The target, a bacterial DUF4440 domain-containing protein: MTRVTVAALSLVLGTALLAHAQESGLESTIARFAASWNRGDAGTIASFVASAGVSLELDDGPAGPLGSRQAAAALRRMFEGHETVSVRPGTVRIVGGAPQRAYGQLDWRVRARGTTVTERRTVFIALVREPAGWRITHIRLLR

The starting design, a 74-residue helical minibinder: MSEERIEALIQSLVERYRAEADADDEEVAEFEDMLREESEELVDDDDVSEEDIIALLEFLYEIFALRLRRRREQ

The site was a face of strands on the target, with exposed hydrophobic side chains (V95, Y103, F124, L142), charged ones (E57, R93, R101, D107, R120, R140) and a loop from G96 to P99. The binder covered it with its second and third helices and the loop between them. Below, E57 and residues numbered above 90 belong to the target, and all others to the binder. Every structure and outcome here was computed, and none was measured.

The first mutant combined E38->H and R67->I. E38, on helix 2, lay against target F124, while R67, on helix 3, touched L142 and R143 and hydrogen-bonded to the R143 backbone. Predicted binding improved, and this became the working design. H38 reached Y103 and H138 as well as F124, and I67 rested on T122 and L142. Both changes removed charge beside hydrophobic surface, which probably helped, though their shares could not be separated.

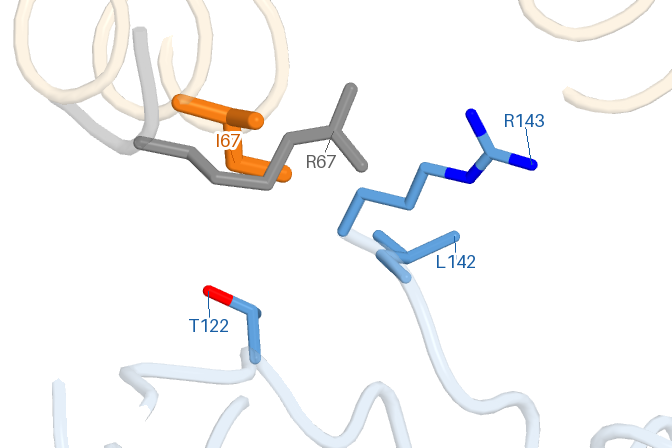
R67->I near T122, L142 and R143, with the old side chain gray, the new one orange and target residues blue. Each close-up shows one of several predicted models, with close polar atoms joined by dashes; only those that persist from model to model count as bonds in the text.

Next came A55->I and Y61->H on helix 3, where A55 only grazed target R93 and Y61 had no lasting contact. The pair came out ahead in the prediction and was kept. I55 packed against R93, plausibly using the nonpolar stem of the arginine, while H61 stayed off the target. Binder E62 also gained a salt bridge to R93 and F59 reached G104, though H38 left Y103.

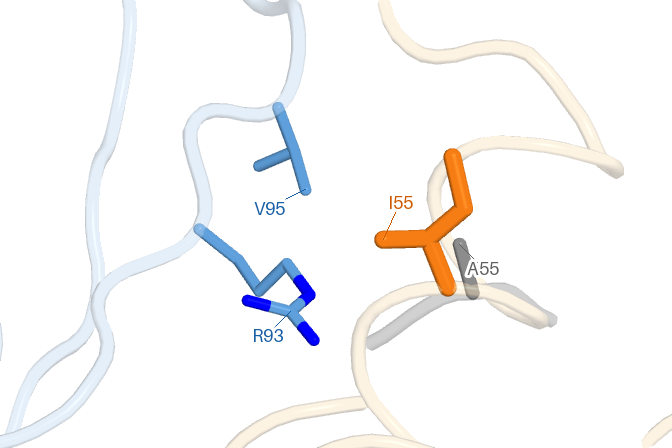
A55->I with target R93 and V95.

Another mutant carried E37->D, D45->S, L60->P and E62->P. E37 paired with target R140, close to the like-charged E57. D45 paired with R101 and touched G97 and the A98 backbone, L60 lay on F124, and E62 paired with R93. Predicted binding was greatly reduced, and no reliable pose emerged. Proline lacks the amide hydrogen a helix needs, so two of them probably disrupted helix 3.

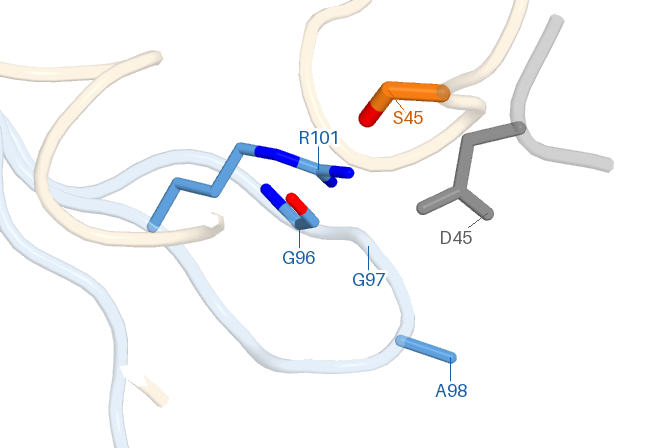
D45->S, laid onto the earlier pose, with target G96, G97, A98 and R101.

L66->Y and R70->K altered the far end of helix 3. L66 had no stable contact, whereas R70 formed a salt bridge with target D107, hydrogen-bonded to T122 and lay against R120. This mutant fell far behind in the prediction. Y66 just brushed D107, and K70 retained only an unfavorable closeness to R120. Lysine may have been unable to replace arginine's broad hydrogen-bonding group, or the tyrosine may have interfered.

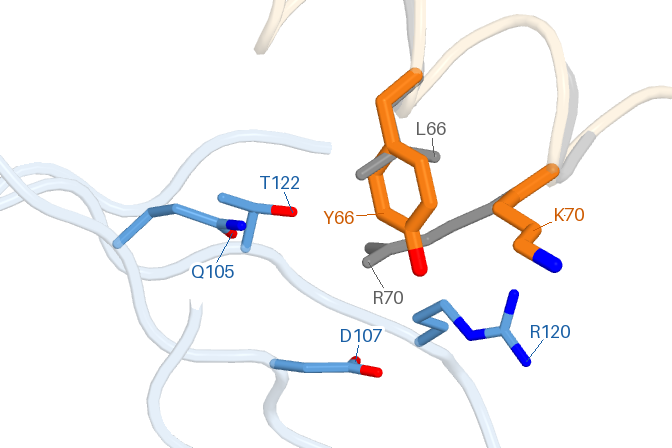
R70->K and L66->Y with target Q105, D107, R120 and T122.

The following mutant joined L13->Q, D47->A and R71->K. L13, on helix 1, was off the interface. Loop residue D47 touched target G97 and A98, with a backbone hydrogen bond to G97, and R71 lay against the like-charged R143. Predicted binding was improved, so all three were carried forward. Q13 stayed away from the target, A47 kept only packing on G97, and K71 remained near R143 without packing on it. Elsewhere M34 reached L142, I55 reached V95 and F59 reached F124, so a subtle reseating may have been responsible.

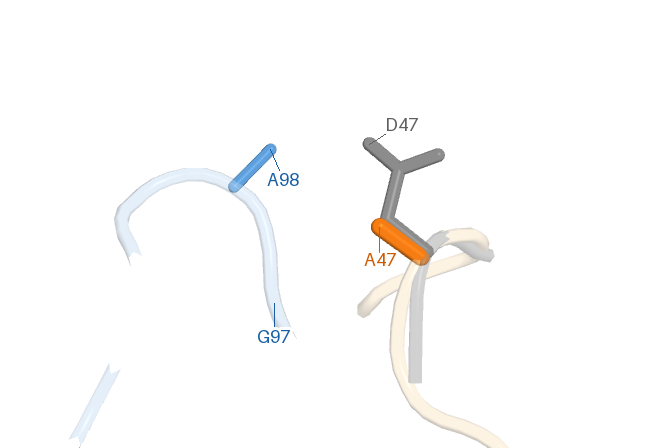
D47->A with target G97 and A98.

S39->A, D44->A, I53->V and I63->L were then made together. Only I63 had a steady contact, with target Q105. The mutant came out ahead in the prediction and became the working design. L63 spanned Q105, T122 and L142, suggesting that leucine's shape fitted better, and binder L42 shifted from R101 to V95. The other three positions still made no contact, although the alanines may have steadied helix 2.

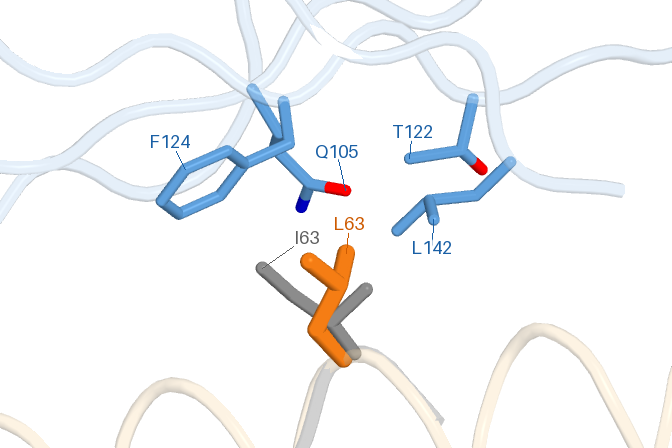
I63->L with target Q105, T122, F124 and L142.

E37->L and F59->M replaced the partner of target R140 and a ring that lay across T91, R93, Y103, G104 and F124. Predicted binding dropped sharply. L37 scarcely reached E57 or R140, and M59 lost T91 and F124. Glycine has no side chain, so G104 presumably left room for a flat ring that methionine filled poorly, but the missing salt bridge could also have mattered.

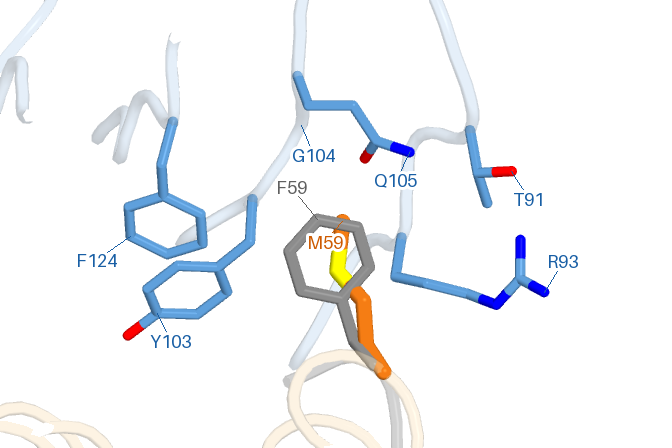
F59->M with target T91, R93, Y103, G104, Q105 and F124.

The next set was E41->S, D45->M, V48->Q and I67->D. E41 hydrogen-bonded to target H138, D45 held R101 and the target loop, V48 skimmed G96 and G97, and I67 packed on T122, L142 and R143. The prediction put this mutant far behind. S41 lost the hydrogen bond, M45 touched only P99, and Q48 made no steady contact. D67 hydrogen-bonded to T122 but placed a charge against L142. Lost polar pairings and the cost of dehydrating a carboxylate were both plausible causes.

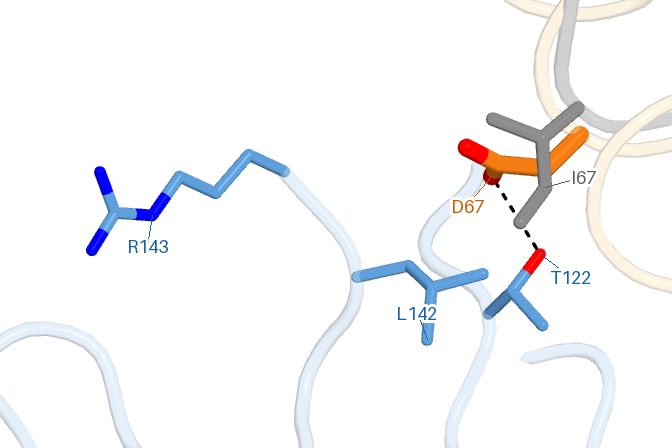
I67->D with target T122, L142 and R143.

E37->Q and R70->W changed the residues paired with target R140 and D107. Predicted binding was reduced. Q37 made only glancing contacts with E57, H138 and R140, and W70 packed on R120. Each change removed a repulsion along with a salt bridge, and the exchange was apparently unfavorable overall.

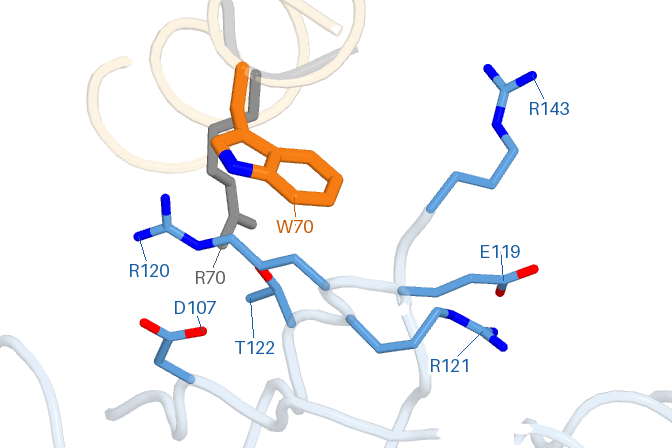
R70->W with target D107, E119, R120, R121, T122 and R143.

D45->N and F59->W revisited the partner of target R101 and the ring over Y103 and G104. A large reduction in predicted binding followed. Neutral N45 hardly met A98, P99 or R101. W59 kept most of the ring's contacts and hydrogen-bonded to T91, but E62, L63 and I67 each lost a contact. The larger ring may have displaced helix 3, compounding the loss at R101.

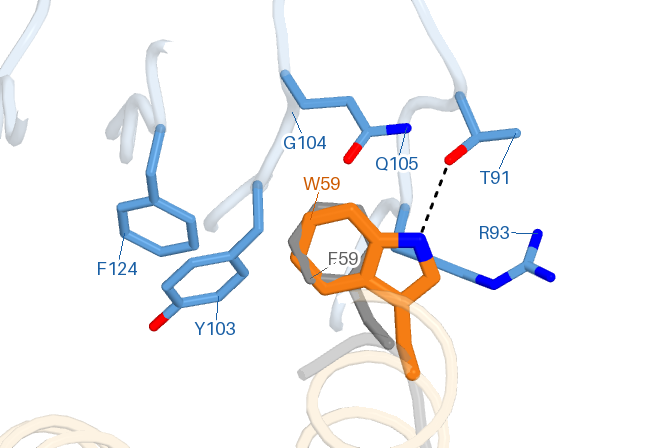
F59->W with target T91, R93, Y103, G104, Q105 and F124.

In the mutant with H38->M and F59->H, the old residues both touched target F124, with H38 also on H138 and F59 on its broad patch. It came out far behind in the prediction. M38 preserved both contacts, but H59 touched only V95, and R70 lost its bridge to D107. The smaller, more polar ring was the likelier cause, since it left the patch entirely.

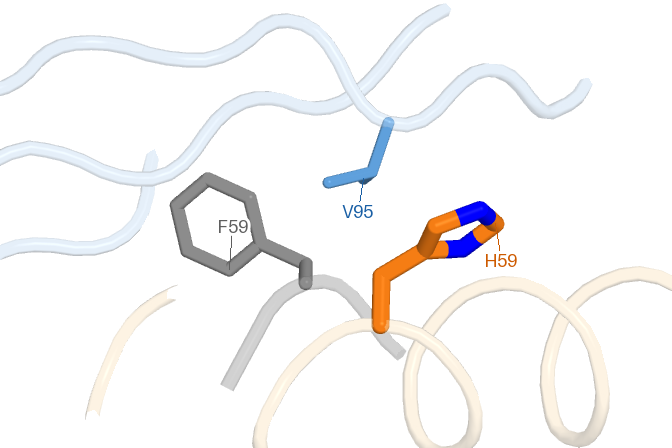
F59->H with target V95, the old binder laid onto the new pose.

M34->D, F59->Y and L60->V changed three residues that all packed on target F124, with M34 also touching R140. Predicted binding was much reduced. D34 gained a salt bridge to R140 but left F124, and V60 barely reached F124. Y59 hydrogen-bonded to the backbone of T91, G104 and Q105. These new polar bonds apparently did not repay the thinner hydrophobic cover and the burial of a hydroxyl.

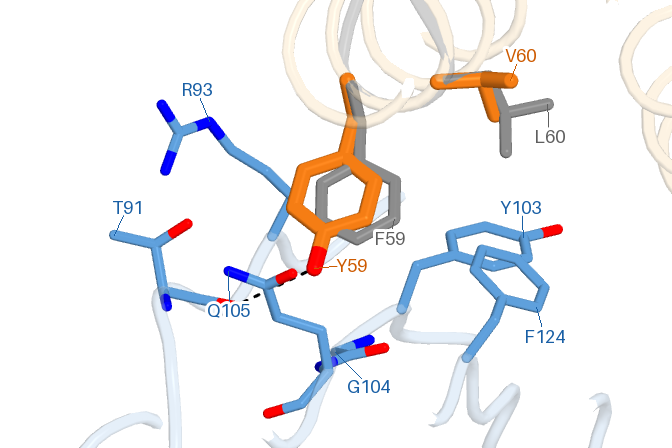
F59->Y and L60->V with target T91, R93, Y103, G104, Q105 and F124.

F59->Y was also combined with A47->I, D52->H and R70->Y. Besides the F59 patch, this involved A47 on target G97, D52 on V95 and G96 with a hydrogen bond to the G96 backbone, and R70 on D107 and R120. The mutant trailed far behind in the prediction and had no dependable pose. Crowding at the target loop was possible, but no single change could be blamed.

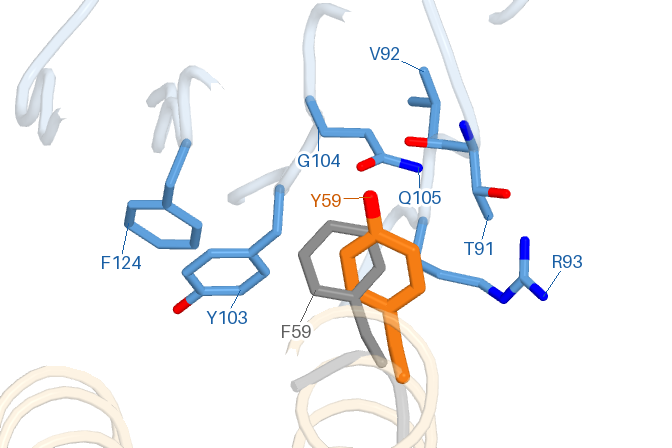
F59->Y, laid onto the earlier pose, with target T91, V92, R93, Y103, G104, Q105 and F124.

E3->P, D24->S and L66->A affected helix 1, a loop and helix 3, at positions without steady target contacts. Predicted binding was essentially unchanged, and the working design stayed. None of the new residues engaged the target. R70 traded its D107 salt bridge for a hydrogen bond to the R143 backbone, suggesting that this bridge was replaceable.

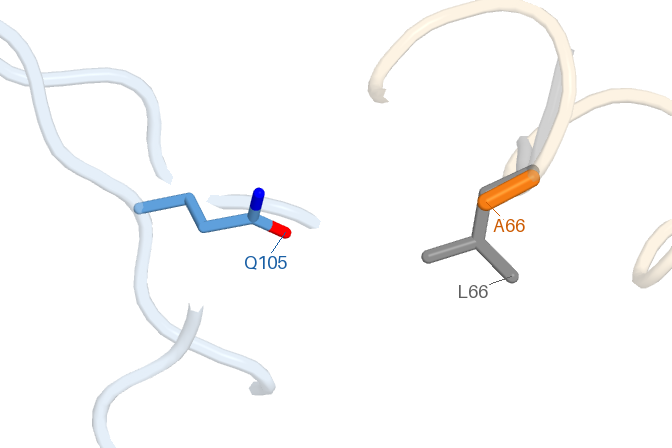
L66->A with target Q105.

L56->A and L63->M changed residues lying on target Y103 and on Q105, T122 and L142, respectively. The mutant came out about level in the prediction and was not adopted. A56 touched V95 and Y103, and M63 added F124 to leucine's contacts. Gains and losses elsewhere, including the lost D52 hydrogen bond, may have balanced out.

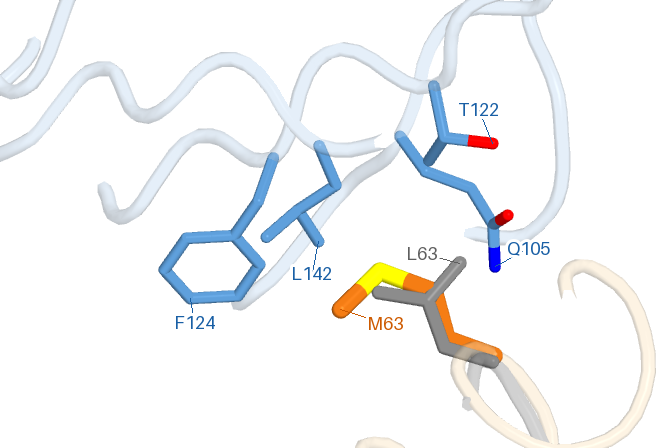
L63->M with target Q105, T122, F124 and L142.

V48->L and L63->F enlarged a loop residue that skimmed target G96 and G97 and the helix residue on Q105, T122 and L142. Predicted binding fell steeply, leaving no trustworthy pose. A rigid ring may not have fitted where isoleucine, leucine and methionine had, though L48 could also have crowded the loop.

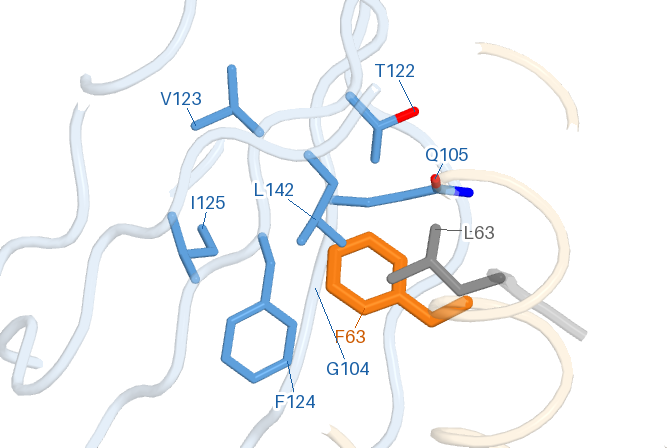
L63->F, laid onto the earlier pose, with target G104, Q105, T122, V123, F124, I125 and L142.

The best design overall was the sixth mutant, carrying L13->Q, E38->H, S39->A, D44->A, D47->A, I53->V, A55->I, Y61->H, I63->L, R67->I and R71->K. It came out far ahead of the start in the prediction, with a confidently modelled interface.

Its sequence: MSEERIEALIQSQVERYRAEADADDEEVAEFEDMLREHAEELVADDAVSEEDVIILLEFLHELFALILRRKREQ

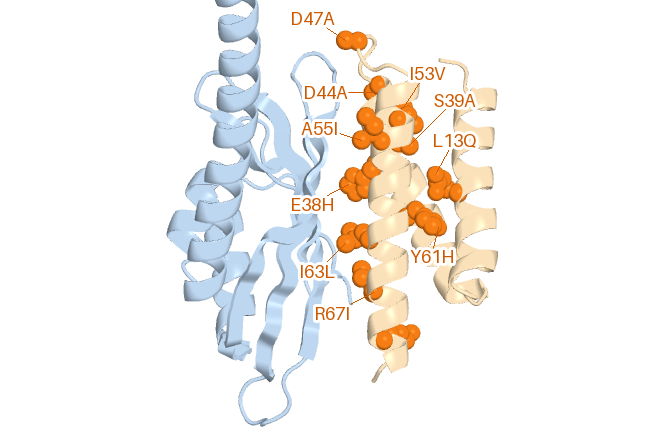
The final complex, with the target pale blue, the binder pale orange and side chains that differ from the start as orange spheres.

For this target, the predictions favored a hydrophobic stripe along helix 3: isoleucine at 55 against R93 and V95, phenylalanine at 59 over Y103 and G104, leucine or methionine at 63, and isoleucine at 67 by T122 and L142. M34, H38 and L60 covered target F124. Around this core they favored acids at 37, 45 and 62 facing R140, R101 and R93, arginine at 70 near D107, and a small residue at 47 beside the target loop.

The predictions argued against prolines inside helix 3, a ring at 63, a charge at 67, and trading hydrophobic packing for polar bonds. Every mutant that replaced F59, E37, D45 or R70 came out behind, although each carried other changes, so these were lessons inferred from patterns across mutants.